# An antibody Fv against a DUF2726 domain-containing protein

The starting design is an antibody Fv that sits across the helices and strands of a DUF2726 domain-containing protein from *Gilliamella apicola*. Every structure and outcome here is a model's prediction, not an experimental result.

Target: MTKPEQILFDRLKKAYPQENYTIGYKVALNRLVKPKHPNNKKRFELSKKIGSKSIDFVITDLSSKLLFLIELDDNSHNNQNAQKRALQKNKILENAGLKLYRFNVKSMPTVDELKVLLQNKEKSISA

Starting design: VH: QVQLVQSGAEMKKPGSSVKVSCKASGGDFLLNIYDWVRQAPGQGLEWMGGIYPMRGTTKYAEKFQGRLTITADRATNTAYMELSSLRFEDTAIYYCARKDPGNIYKQYYPYWGQGTLVTVSS VL: DIVMTQSPLSLPVTPGEPASISCRSNQSYLNSDGFIVVNWYLQRPGQSPQVLIYFISNRLPGVPDRFSGSGSGTDFTLKISRVEAEDVGVYYCMQLPDNIATFGPGTKVDIK

The predicted pose of the binder on its target:
Amino acid sequence: MTKPEQILFDRLKKAYPQENYTIGYKVALNRLVKPKHPNNKKRFELSKKIGSKSIDFVITDLSSKLLFLIELDDNSHNNQNAQKRALQKNKILENAGLKLYRFNVKSMPTVDELKVLLQNKEKSISA
Amino acid sequence: QVQLVQSGAEMKKPGSSVKVSCKASGGDFLLNIYDWVRQAPGQGLEWMGGIYPMRGTTKYAEKFQGRLTITADRATNTAYMELSSLRFEDTAIYYCARKDPGNIYKQYYPYWGQGTLVTVSS
Amino acid sequence: DIVMTQSPLSLPVTPGEPASISCRSNQSYLNSDGFIVVNWYLQRPGQSPQVLIYFISNRLPGVPDRFSGSGSGTDFTLKISRVEAEDVGVYYCMQLPDNIATFGPGTKVDIK
Repeated sequence: MTKPEQILFDRLKKAYPQENYTIGYKVALNRLVKPKHPNNKKRFELSKKIGSKSIDFVITDLSSKLLFLIELDDNSHNNQNAQKRALQKNKILENAGLKLYRFNVKSMPTVDELKVLLQNKEKSISA
Repeated sequence: QVQLVQSGAEMKKPGSSVKVSCKASGGDFLLNIYDWVRQAPGQGLEWMGGIYPMRGTTKYAEKFQGRLTITADRATNTAYMELSSLRFEDTAIYYCARKDPGNIYKQYYPYWGQGTLVTVSS
Repeated sequence: DIVMTQSPLSLPVTPGEPASISCRSNQSYLNSDGFIVVNWYLQRPGQSPQVLIYFISNRLPGVPDRFSGSGSGTDFTLKISRVEAEDVGVYYCMQLPDNIATFGPGTKVDIK
């Protein structure tokens, strides 16, 4: 866990108390999504693509219901390959209907901002 | 389902002020930036300014500095713009648009209000 | 200051034919994260703008694959491989220098 990741993880623990939530670190993407395609061979190829990827932080309730996915980005990479990989991951998650929040290391969310995230999710569930 | 619903059309006289509202639904009001973009008849899109409600920070285009005020009301999930000292050239459709405050891969406006026509005439 | 231009400003097309719209900025601009961020919007008659392409070449969900974006530096292109009637409207390129949205003047695509 990098220093910025440790800082965010500590804030996540304060915002999402472990008596009510589970915080996963570096969760394999294939544990979160299954590829959908009518052709079995193409589904397998998509599964391979997904299986090499992970999500920095995953928040679930105690019944293992997925609430949020969180990625912490570092802008030290000035290359198109990193951008391409991140955009591909975003597309996979969008197609699966999973909510991804991205934060930058230069502007990490505060504990209060993280708590607002949870409040909005609970209101969204009631709608 | 994110939705931005704006207040209705306004008829105004030169020198007066107009306040346009943009009510957000579908969650996440505090954690998104709400920008205002206008379009004069037959013209292109012009960015005016915006607000990030969670931090209360605003930004204004230089040409509107001094007569544009952008606010947000977290109780009603509504962003507002108020443009004072109206001139004939302020006749335009005024749009609110939502963008992500921090995601470097989402530097665009996926959600727009329906637009509010403000007509300035004597 | 970033100045965006578009060519052509008016583009009459025959349905089924390709269309190409050029966007040019007066200088190469990297956002605070070191990326060139160019987006393309379509405004259909009587509608709000809608984003089609972000980060030069990435289509939003639901955008048909007949739309493609390309470019680098100061020169960017939006292509429509086969124009359909629903593609009529004004196309804008846009950048976000310092989080200030800067739109090109627009290209009106119309059926001739």

H: and L: mark the binder's heavy and light chains, and target residues have no prefix. Numbering is sequential along each chain.

CDR-H1 and CDR-H2 meet the helix carrying E113, V116 and L117, while the light chain rests against the helix carrying Q83 and L87. CDR-H3 touches both this second helix and the strand residue R102. Each variant is made from, and compared with, the baseline, meaning the best design so far.

## The heavy-chain loops

The first variant is H:N103E/H:Y105Q. Both original residues lie against R102, and the tyrosine also covers Q83, A86 and L87. Predicted binding after these replacements is reduced. No reliable pose emerges, though losing the ring's broad surface is a plausible cost.

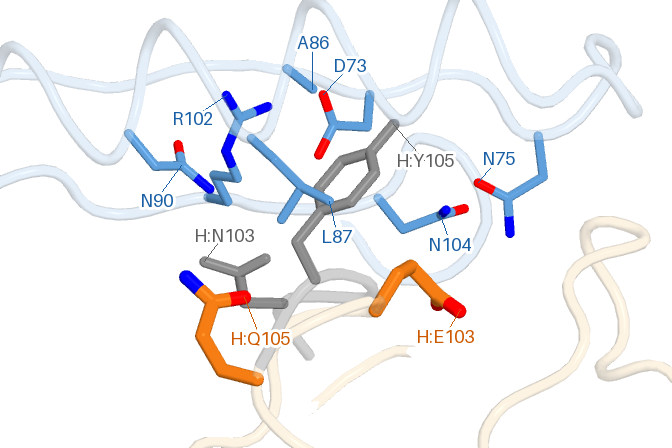
H:N103E/H:Y105Q is overlaid on the earlier pose near L87 and R102, with old side chains gray, new ones orange and target residues blue. Here and below, any dashes link polar atoms that lie close in one sampled model; a bond that most other predictions lack is treated as absent in the text.

In H:R55H/H:K106A, the original arginine forms a salt bridge with E113 and a hydrogen bond to S107, while the lysine grazes E94. The computed consequence is that binding worsens. The new contacts are uncertain, but removing positive charge near target glutamates may weaken attraction.

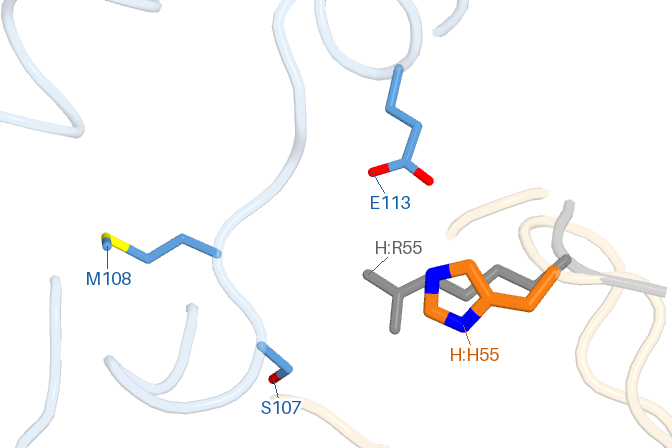
H:R55H is shown with S107, M108 and E113.

Consider H:D28Y/H:Y105D, which replaces a hydrogen-bond partner of N120 and the ring between L87 and R102. It hurts predicted binding. The binder cannot be placed reliably; a small, charged aspartate probably substitutes poorly against A86 and L87, although either replacement could be responsible.

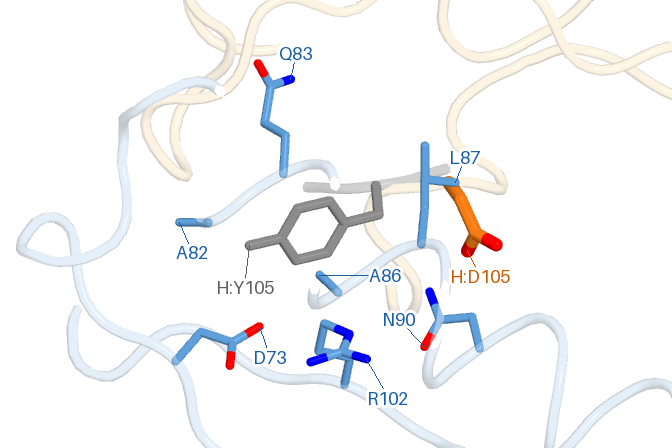
H:Y105D is shown among D73, Q83, A86, L87 and R102.

H:D28N/H:K99R alters the same partner of N120, along with a lysine that has no lasting target contact. This variant is predicted to bind far more strongly and becomes the baseline.

H:N28 hydrogen-bonds to the V116 backbone and rests against N120. The pose shifts, and H:G102 and H:I104 form backbone-to-backbone hydrogen bonds with R102, against which H:I104 also packs. The H:R55 bond to S107 and the L:F35 contact with Q83 disappear. Unlike aspartate, asparagine can donate a hydrogen bond to a backbone carbonyl, which may favor the shift, but H:R99 could also contribute indirectly.

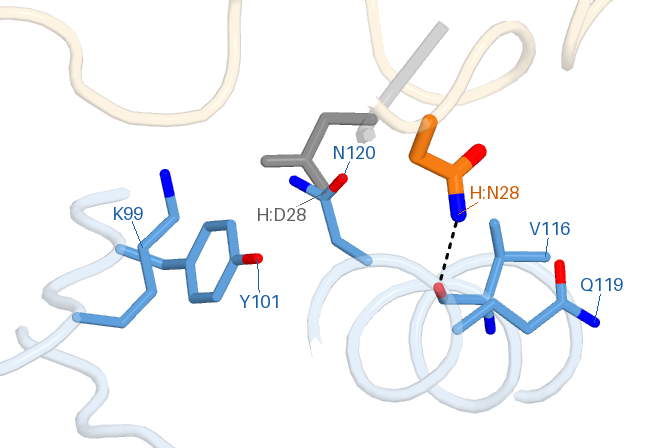
H:D28N is shown near V116, Q119 and N120.

## The light-chain flank and its heavy-chain neighbors

In H:I104T/L:D33S, the original isoleucine lies against D73, R102 and F103, while the aspartate only skims N75, N78 and N104. Modelled binding after the change is greatly reduced. No dependable pose results. Threonine, smaller and more polar, may fail to support the loop against the strand.

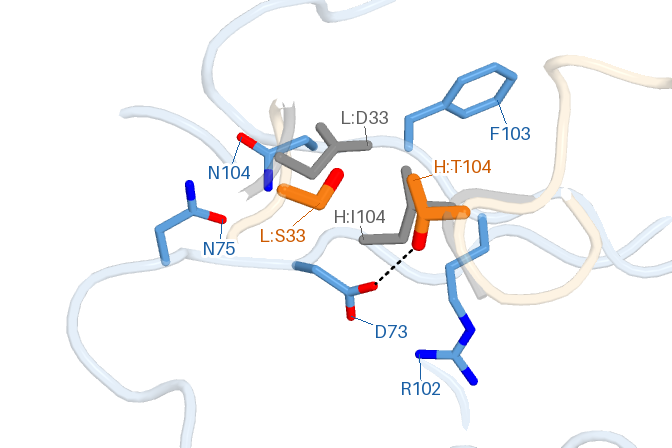
H:I104T/L:D33S is shown with D73, N75, R102, F103 and N104.

H:Y52L/L:F55L exchanges two rings for leucines: the tyrosine brushes E113, and the phenylalanine covers Q83 and L87. The predicted consequence is much worse binding. H:L52 makes no steady contact, and L:L55 keeps only L87. Although L:F35 regains Q83, H:I104 loses its hold on R102 and H:M54 leaves D112, suggesting that one or both rings help position the wider interface.

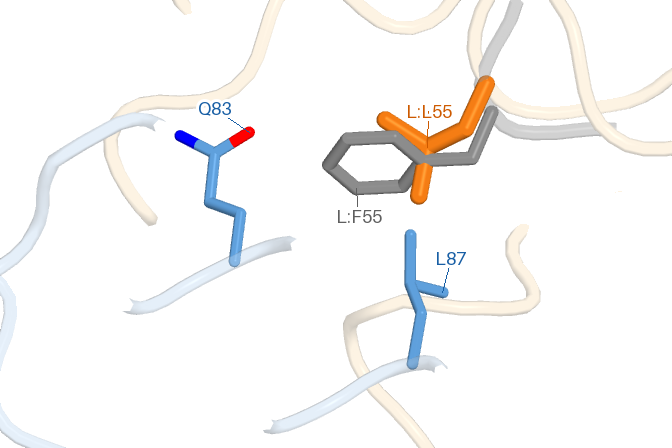
L:F55L is shown beside Q83 and L87.

Now take H:Y111N/L:D33N. The tyrosine has no steady target contact, and the aspartate lightly touches N75, N78 and N104. The pair helps predicted binding and joins the baseline.

L:N33 packs against N104 and hydrogen-bonds to it, H:Y52 bonds to E113, and L:F35 returns to Q83. In exchange, H:Y105 loses a hydrogen bond to D73, L:N58 loses one to K91, and H:K106 stops packing against E94. A neutral amide may suit this asparagine-rich patch better than a carboxylate, though its effect cannot be separated from that of H:Y111N.

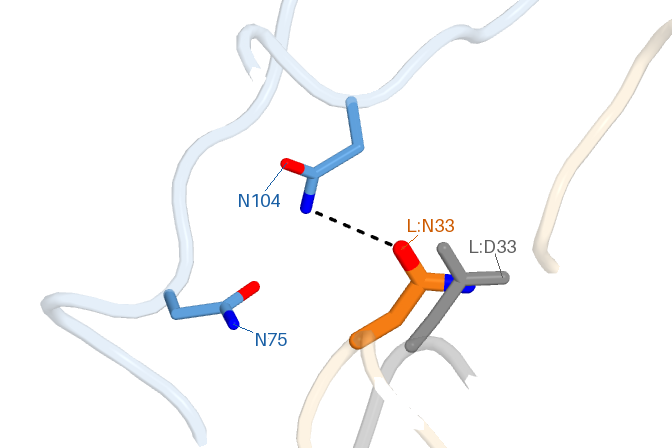
L:D33N is shown with N75 and N104.

## The tip of CDR-H3 and the target strand

H:I104T/H:Y105L changes neighbors that flank R102, the isoleucine also touching D73 and F103, the tyrosine Q83, A86 and L87. The variant is expected to bind far less strongly than the baseline. H:T104 merely grazes R102, and H:L105 keeps its packing partners except Q83. At E113, H:Y52 loses its bond while H:R55 gains packing. The smaller side chains probably leave the strand poorly covered.

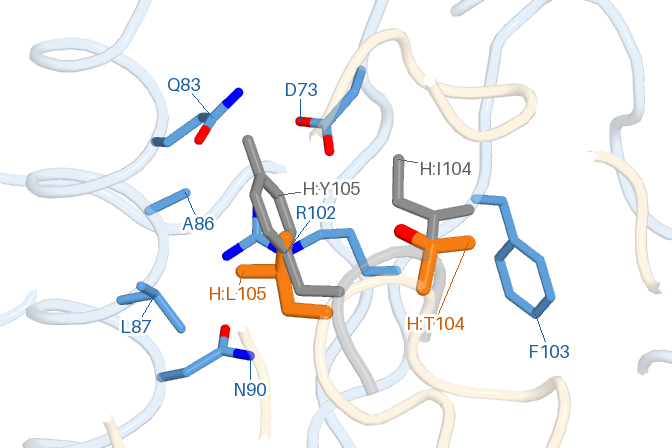
H:I104T/H:Y105L is shown among D73, Q83, L87, R102 and F103.

H:Y52V/H:G102S replaces the tyrosine bonded to E113 and the glycine paired with the R102 backbone. Computed binding afterward is reduced. H:S102 keeps the backbone bond and adds contact with Y101 and F103, while H:V52 loses touch with the target. The missing E113 bond may outweigh the added packing, or serine may strain the loop.

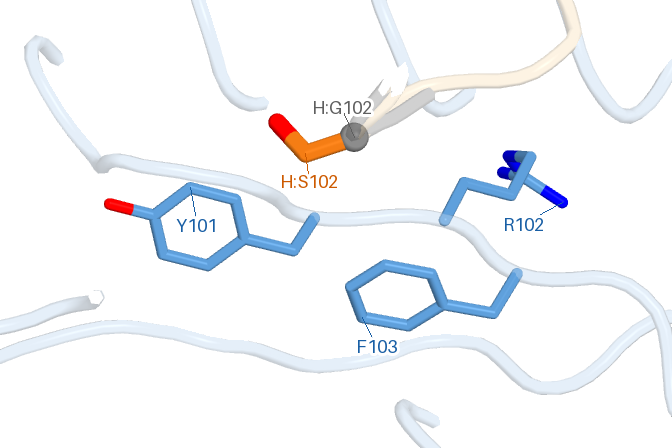
H:G102S is shown against Y101, R102 and F103.

In H:P101L/H:I104Y, the original proline brushes F103, and the isoleucine sits on D73, R102 and F103. The prediction is that binding holds about level, so the baseline stays. H:L101 still only brushes F103. H:Y104 retains the isoleucine's contacts, adding a hydrogen bond to D73 and packing against N104. However, H:L31 leaves V116 and L:N33 loses its N104 bond, so gains and losses may cancel.

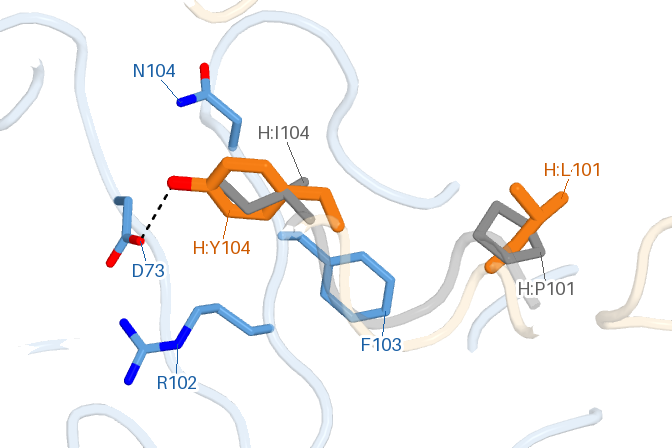
H:P101L/H:I104Y is shown with D73, R102, F103 and N104.

Consider next H:G102D/L:S32D. Both original residues hydrogen-bond through their backbones, the glycine to R102 and the serine to N75. The pair severely hurts modelled binding, and the pose is unresolved. An aspartate at H:102 may crowd the strand or bury a charge, though the light-chain change could matter too.

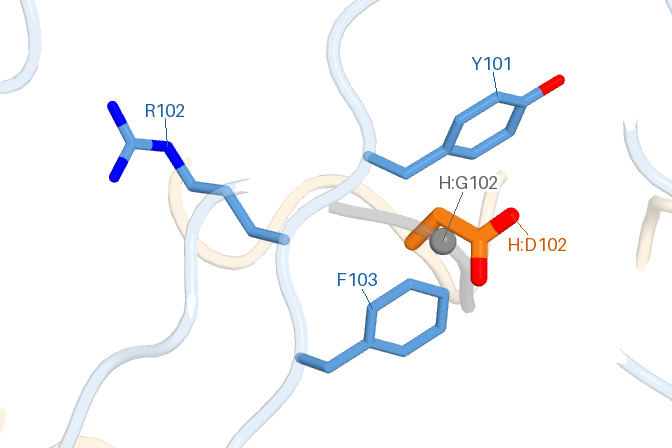
H:G102D is shown beside Y101, R102 and F103.

## Between R102 and the L87 helix

H:N103E/L:N58L replaces asparagines resting on R102 and L87, respectively. The variant is predicted to bind much less strongly than the baseline. Without a trustworthy pose, contacts cannot explain why. Glutamate might seem a natural partner for R102, yet neither variant containing H:N103E supports that expectation.

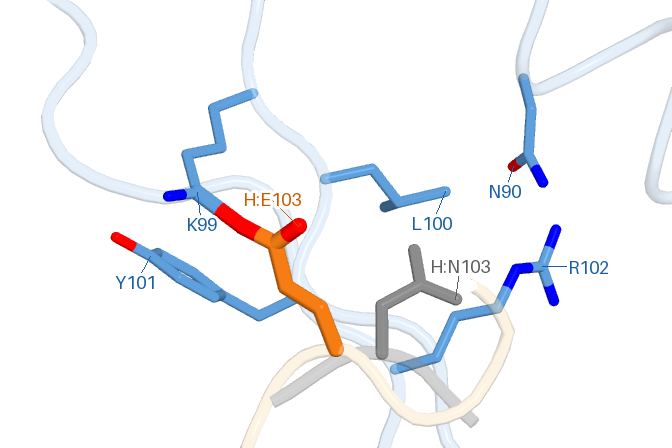
H:N103E is shown near N90, K99, L100 and R102.

H:N103F/L:Y54F changes the same neighbor of R102 and a framework tyrosine that skims L87. Expected binding after this pair is greatly reduced, with no clear placement of the binder. A ring may not fit where the small amide sits, although the lost tyrosine hydroxyl could also contribute.

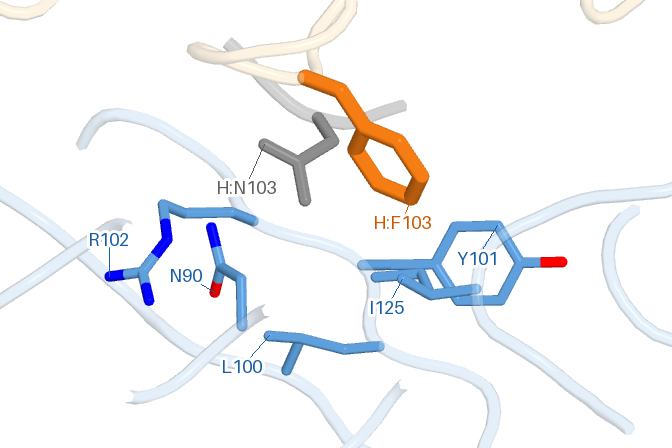
H:N103F is shown near N90, L100, Y101 and R102.

H:Y105F/L:Y54F removes hydroxyls from the ring covering Q83, A86, L87 and R102 and from the ring grazing L87. The computed consequence is far worse binding. In a different pose, H:F105 lies against F103, P109, E113, V116 and L117, while L:F54 has no stable contact. One or both hydroxyls may help specify the orientation, since phenylalanine can settle into other nonpolar patches.

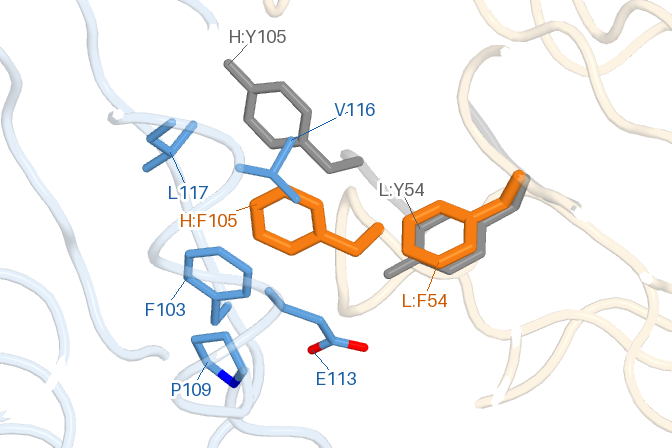
H:Y105F/L:Y54F is shown with the old binder overlaid on the new pose, near F103, P109, E113, V116 and L117.

## The light-chain loops and CDR-H3

Turn to L:N31D/L:P97S, where neither original residue steadily touches the target. The pair helps predicted binding and is carried forward. Neither new residue makes steady contact either, and L:N33 loses its hydrogen bond to N104. The contacts do not explain the gain; an effect on loop shape or overall charge is possible.

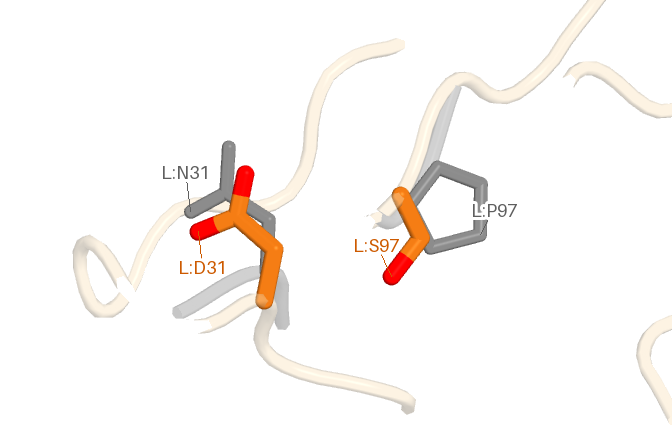
L:N31D/L:P97S is shown with no target residue close enough to draw.

H:N103S/H:I104V shortens two side chains that lie against R102, the isoleucine also reaching D73 and F103. This variant is modelled to bind far less strongly than the baseline. Its pose is uncertain, but even modest trimming may remove packing that supports the backbone pairing.

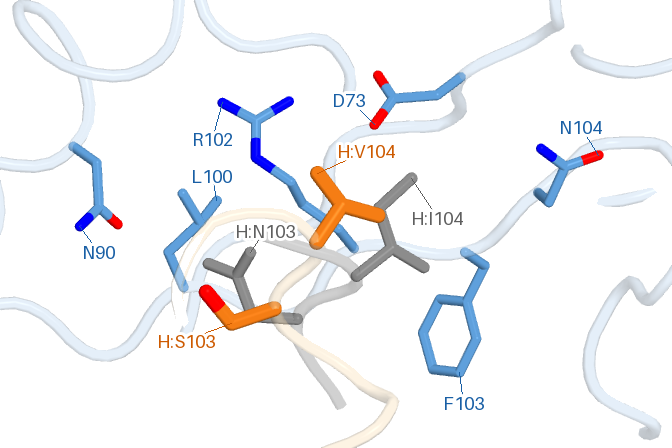
H:N103S/H:I104V is shown among D73, N90, R102 and F103.

## The interface as a whole

The best design carries H:D28N/H:K99R/H:Y111N and L:N31D/L:D33N/L:P97S. It is predicted to bind far better than the starting design, with a confidently modelled interface.

Final design: VH: QVQLVQSGAEMKKPGSSVKVSCKASGGNFLLNIYDWVRQAPGQGLEWMGGIYPMRGTTKYAEKFQGRLTITADRATNTAYMELSSLRFEDTAIYYCARRDPGNIYKQYYPNWGQGTLVTVSS VL: DIVMTQSPLSLPVTPGEPASISCRSNQSYLDSNGFIVVNWYLQRPGQSPQVLIYFISNRLPGVPDRFSGSGSGTDFTLKISRVEAEDVGVYYCMQLSDNIATFGPGTKVDIK

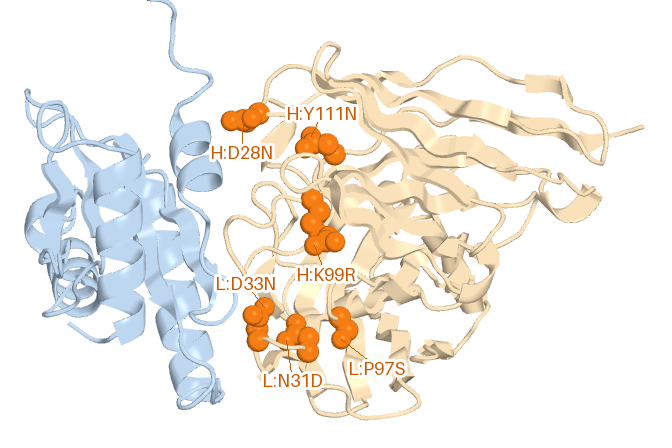
The whole final complex is shown with the target pale blue, the binder pale orange and side chains that differ from the start as orange spheres.

Because the replacements come in pairs, preferences at single positions remain inferences. Above all, the predictions favor a CDR-H3 that pairs its backbone with R102. That arrangement appears to suit glycine at H:102, a small amide at H:103, a bulky side chain at H:104 (isoleucine, or possibly tyrosine) and tyrosine at H:105, spanning strand and helix.

Around this center, they favor nonpolar packing by H:L31 on V116 and L117 and by L:F55 on Q83 and L87. Charges are complementary, with H:R55 facing E113, H:K106 facing E94 and H:D100 facing the target's K99. At the edges, H:28 and L:33 appear better served by asparagine than by aspartate.

The predictions argue against shrinking H:I104 or H:Y105, placing acidic residues at H:102, H:103 or H:105, and giving up the aromatic residues H:Y52, L:Y54 and L:F55.